The target is an HTH hxlR-type domain-containing protein from Mycobacteriales.

Target sequence: MQAGAYIDSVSESSTLAYDVFAKKCPSRQVFEHVTGKWGALVLGTLGTGPQRFGEIRAQVEGISDRMLTQTLRTLCDDGLAVRATASPAHPDYQLTDAGQVVAVAVRTLIAAVEAAMERGAGG

Starting binder sequence: SNETPAEKRKRYEGIVGMAFQVLDFLLELGEKELARELIRALRRLVESNGLTQFMERVDRYEAEANS

Folding the sequences together gives this model.
Amino acid sequence: MQAGAYIDSVSESSTLAYDVFAKKCPSRQVFEHVTGKWGALVLGTLGTGPQRFGEIRAQVEGISDRMLTQTLRTLCDDGLAVRATASPAHPDYQLTDAGQVVAVAVRTLIAAVEAAMERGAGG
Amino acid sequence: SNETPAEKRKRYEGIVGMAFQVLDFLLELGEKELARELIRALRRLVESNGLTQFMERVDRYEAEANS
């Protein structure tokens, strides 16, 4: 019996496809890139629409050109962003559908943690 | 071109799974408006990429977020 395929076909749980804690899970690398120092912030700026390199840099306080270049390349390689080709003079970066899901998830997770801490403190 | 169709599908399934885990967390915290925002983005991803096996689960999260 092929355990991986059998488990996927029998279980309604998301254990194999969704388990970021498993080292071999395809989503783990994406999770690590997104939760790194710059990935979440860059994703956040792109959540409002296409942005030029300089616009992103201006919004992400403290990021260097080298780190922004590396972060954007990584997000594009992960399929979360694309370098837009529709711009006639200067390329923009924008989120893919998958990138929008991840960007909203990052924003809402941060906000939810802050809300939970406020509820406990106010409590 | 570097990624096979099967690899791309598995990567997208991983992103969906992460989103479900975040939704469980948000709903436990009572953050229903944030959960609804995530559900909307997740539905677009699932529909746009033909991942229809997840639609029933997305519908269930939406019902819970609206209750």

The structures and binding outcomes that follow all come from computation, and none has been measured.

The first candidate substitutes L to Y at position 26, in binder helix 1, and L to T at position 38, in helix 2. Against the starting design, the computed outcome is negative for binding. Neither design docks reliably, so the loss cannot be traced to a contact or to either substitution.

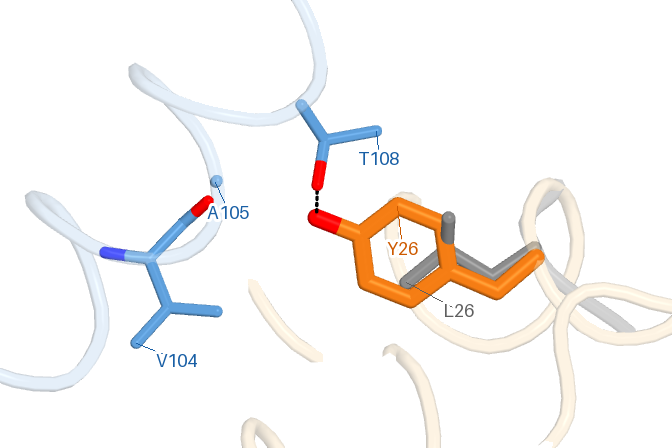
L to Y at position 26 near target V104, A105 and T108, with the old binder overlaid on the new pose (old side chain gray, new orange, target residues blue). Throughout, dashed lines are the polar contacts of just the one model drawn; the text follows the consensus of the predictions, so the two can differ.

The next candidate changes R to H at position 11 and L to F at position 29, both in helix 1. The predicted verdict is neutral. Binder H11 donates a hydrogen bond to the backbone of target D78, while F29 finds no lasting partner. The starting design remains the running best.

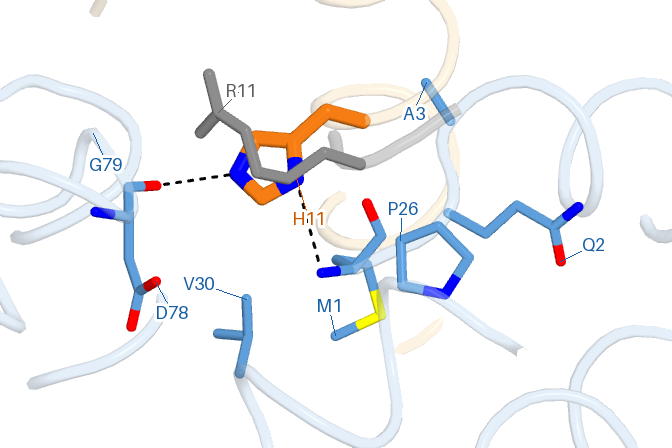
R to H at position 11, with target P26, V30, D78 and G79.

With F to L at position 25, in helix 1, predicted binding looks much the same. The side chain loses its ring but stays hydrophobic, and the binder's placement remains uncertain.

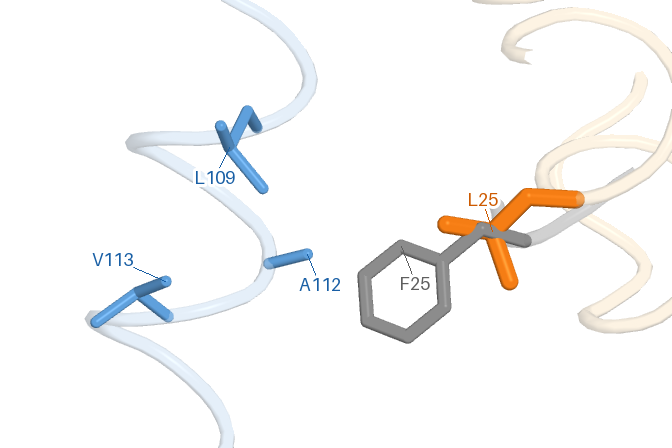
F to L at position 25, with target L109, A112 and V113.

The model suggests that L to M at position 42, in helix 2, does not affect recognition of the target. Methionine is similar in size and more flexible, and no dependable binding mode emerges.

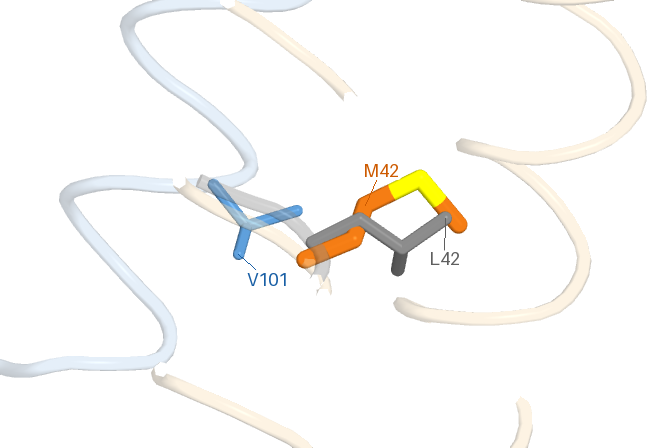
L to M at position 42, with target V101.

Substituting L to W at position 26 and F to L at position 54, in helix 3, is expected to weaken binding. Both candidates with an aromatic ring at 26 have lost ground, so bulk may be unwelcome there. Each carries a second substitution, however, and neither docks clearly.

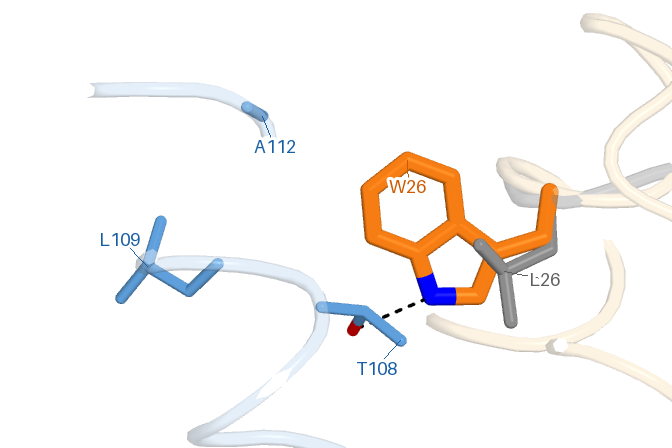
L to W at position 26, with target T108, L109 and A112 and the old binder overlaid on the new pose.

For L to V at position 29 with R to K at position 57, in helix 3, the computed outcome is flat. One substitution shortens a hydrophobic side chain and the other preserves a positive charge. The interface stays unresolved.

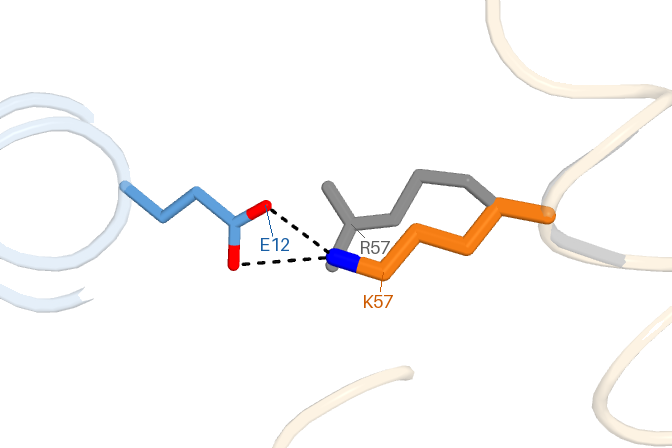
R to K at position 57, with target E12 and the old binder overlaid on the new pose.

F to M at position 54 receives a neutral prediction. Exchanging this helix 3 ring for a flexible nonpolar chain yields no trustworthy contacts to interpret.

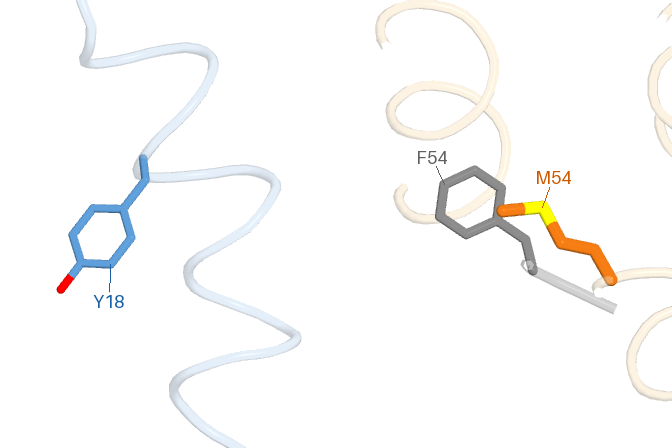
F to M at position 54, with target Y18.

G to K at position 17, in helix 1, appears to make little difference to predicted binding. Lysine adds a charge and generally suits a helix better than glycine, but the binder still has no settled orientation.

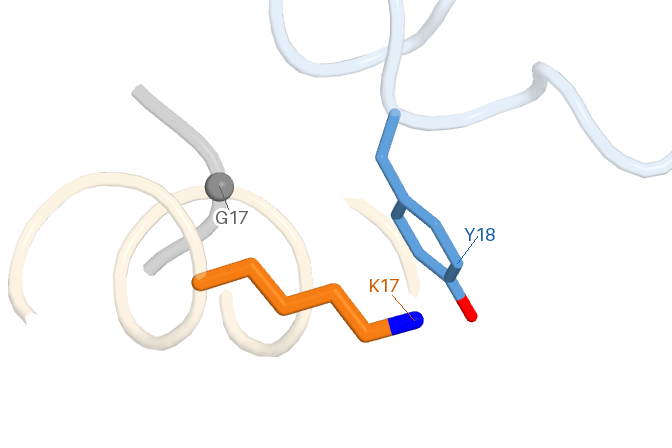
G to K at position 17, with target Y18.

The model suggests that V to Y at position 22, in helix 1, together with E to N at position 31, in the following loop, hinders recognition. The pair adds bulk and removes a negative charge. Without reliable docking, neither effect can be singled out.

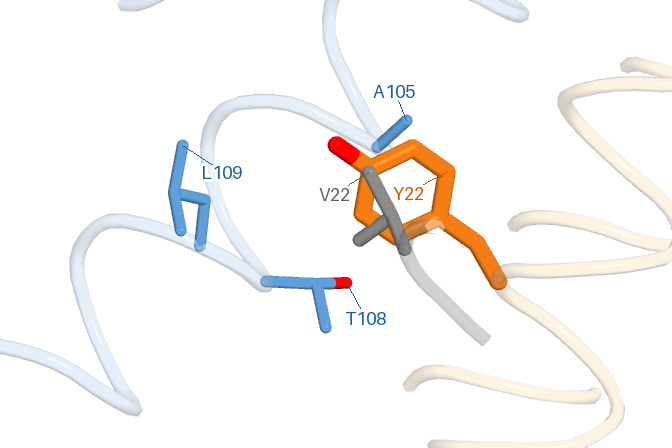
V to Y at position 22, with target A105, T108 and L109.

L to V at position 45, in helix 2, is expected to leave binding unchanged. The shorter, branched side chain does not resolve where the binder sits.

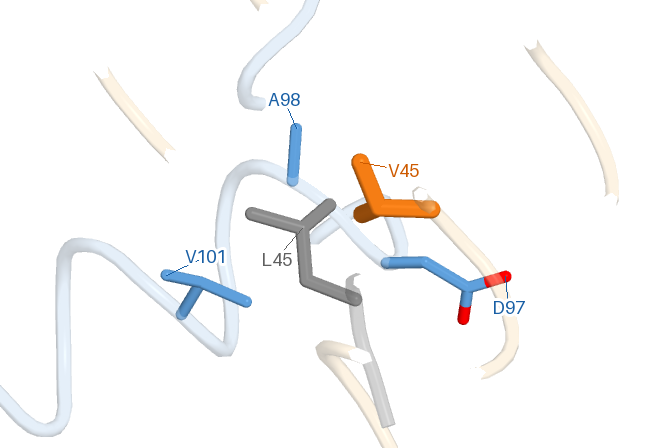
L to V at position 45, with target D97, A98 and V101.

Computed alone, R to K at position 57 is flat against the running best, which is still the starting design. Binder K57 keeps the charge but has no consistent contact with the target.

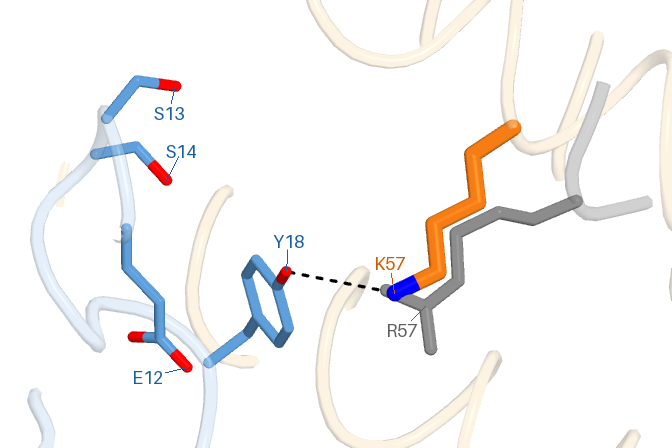
R to K at position 57, with target E12, S13, S14 and Y18.

For S to R at position 48, in helix 2, the predicted verdict is a large gain. The binder now adopts a defined pose, with R48 lying against target D97 and forming a salt bridge to it. Arginine offers reach and positive charge that serine lacks, which plausibly helps settle the helix beside this acidic residue. This candidate becomes the running best.

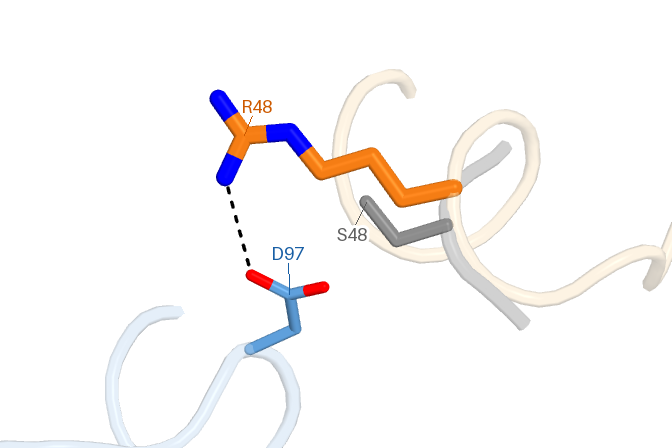
S to R at position 48, with target D97.

L to Y at position 42 looks like a large step backward in predicted binding. Binder L42 only grazes target V101, yet with tyrosine the defined pose disappears. Methionine was neutral here, albeit in a poorly docked design, so the larger, rigid ring may crowd the interface or disturb the binder's own packing.

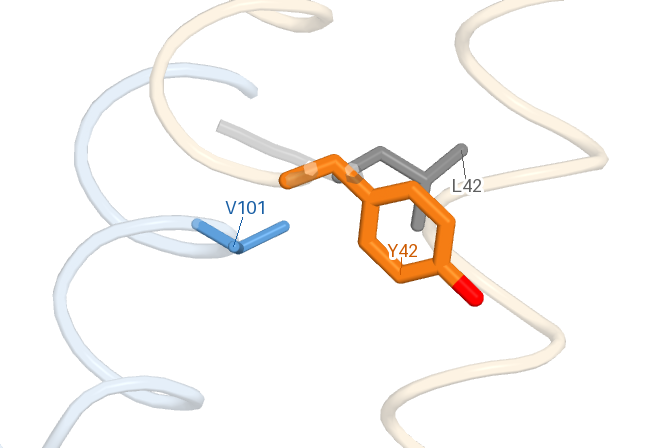
L to Y at position 42, with target V101.

The model suggests that R to L at position 11 with Q to E at position 21, both in helix 1, enhances recognition. Binder position 11 trades a hydrogen bond to the backbone of target D78 for nonpolar contact with target V30. At 21, a faint contact with target V20 gives way to no persistent one. The new hydrophobic contact is a plausible cause, but the substitutions are not separated. Both enter the running best.

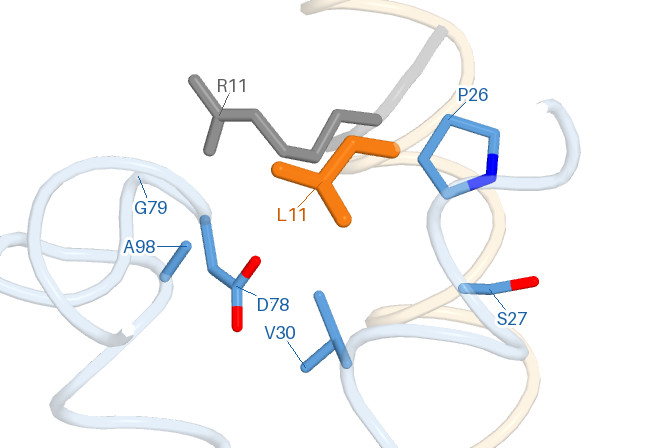
R to L at position 11, with target P26, V30, D78 and G79.

Combining L to K at position 34, in helix 2, with R to S at position 48 is expected to leave binding about the same. Binder K34 rests on target T108, A111 and A112 as leucine does, presumably through its hydrocarbon stem. Binder S48 only brushes target D97, so the salt bridge goes, as does the hydrogen bond from binder N49 to D97. New contacts of binder E37 with target V104 and binder A41 with target Q100 may compensate. The salt bridge thus seems dispensable in this background, though the running best keeps L34 and R48.

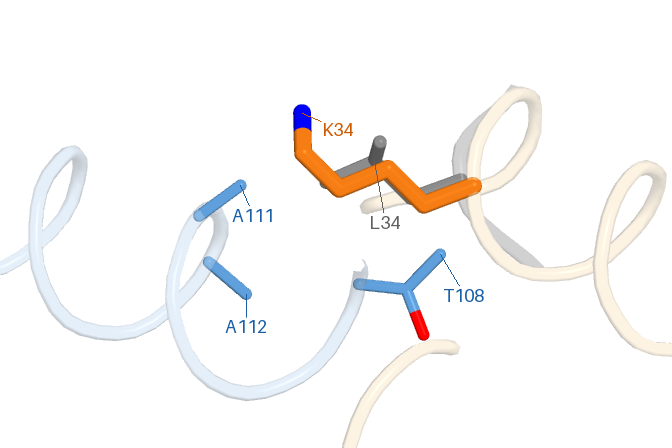
L to K at position 34, with target T108, A111 and A112.

Against the running best, I to V at position 15, in helix 1, is computed to be positive for binding. Valine keeps isoleucine's contacts with target V101 and V102 and adds A98. The pose shifts, bringing binder L11 onto target G79, binder M18 onto target F21, and binder E21 onto target K24. The smaller side chain probably lets helix 1 seat more snugly. The substitution is carried forward.

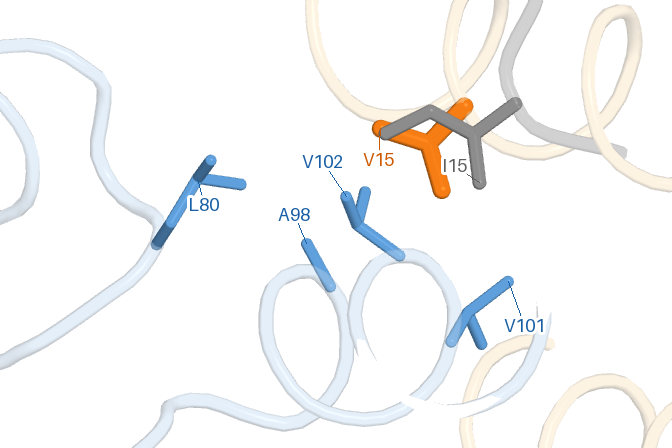
I to V at position 15, with target L80, A98, V101 and V102.

For L to R at position 11 with L to E at position 38, the predicted verdict is a large loss. Binder R11 scarcely reaches target G79, and E38 lies against target V101 and V104, where leucine covered V104 and A105. The pose shifts, and binder V15, M18 and E21 lose target V102, F21 and K24, respectively. New contacts with target T108, V104 and Q100 do not make up the difference. An earlier running best docked with R11, so a carboxylate on this nonpolar surface is the likelier cause, though it is not tested alone.

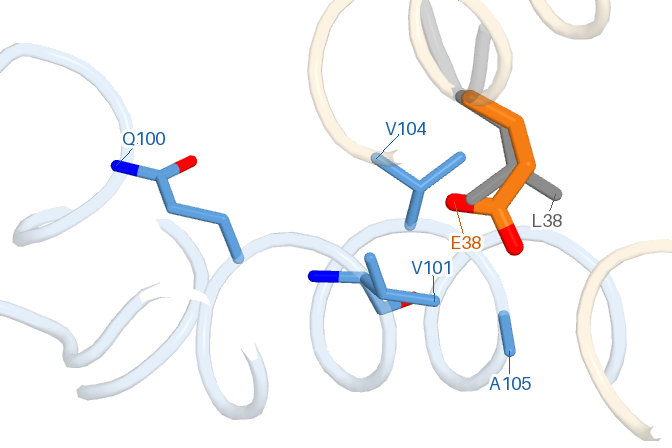
L to E at position 38, with target Q100, V101, V104 and A105 and the old binder overlaid on the new pose.

N to H at position 49, in helix 2, looks about even in predicted binding. Histidine preserves the hydrogen bond to target D97 and also leans on that residue. Elsewhere, binder K10 gains target P26 and binder M18 gains target F31, while contacts with target A105, K24 and L109 are lost. These changes may offset one another, and N49 stays.

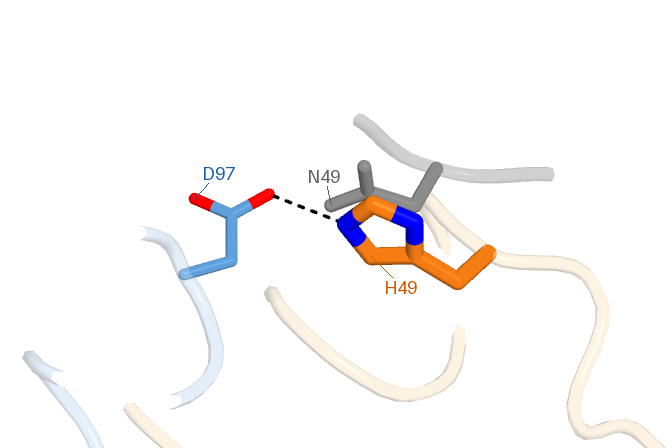
N to H at position 49, with target D97.

The best design overall carries R to L at position 11, I to V at position 15, Q to E at position 21 and S to R at position 48. It has a confidently modelled interface and is predicted to bind far better than the starting design.

Final binder sequence: SNETPAEKRKLYEGVVGMAFEVLDFLLELGEKELARELIRALRRLVERNGLTQFMERVDRYEAEANS

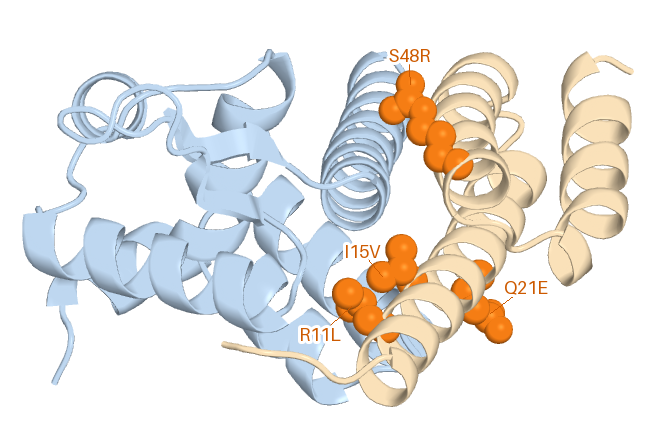
The final complex, with the target pale blue, the binder pale orange and side chains that differ from the start as orange spheres.

The predictions favor two binder helices presenting mostly nonpolar side chains to the target helix spanning D97 to A112. On binder helix 1, Y12 and a compact V15 cover target A98, with V15 also reaching V101 and V102. Binder M18, V22, F25 and L26 extend this surface over target V20, F21, C25, A105, T108 and L109, while leucine at 11 meets target G79. On helix 2, binder L34, L38, A41 and L45 follow the target from A112 back to D97, and position 34 appears to accept lysine as well.

Around this core, the models favor complementary polar groups. Binder R48 and a hydrogen-bonding residue at 49 engage target D97, binder E37 and E31 form salt bridges with target R107 and R119, and binder E21 rests against target K24. The predictions argue most directly against tyrosine at binder position 42. On the weaker evidence of paired substitutions, they also disfavor charged or polar residues at 38 and large aromatic rings at 22 and 26.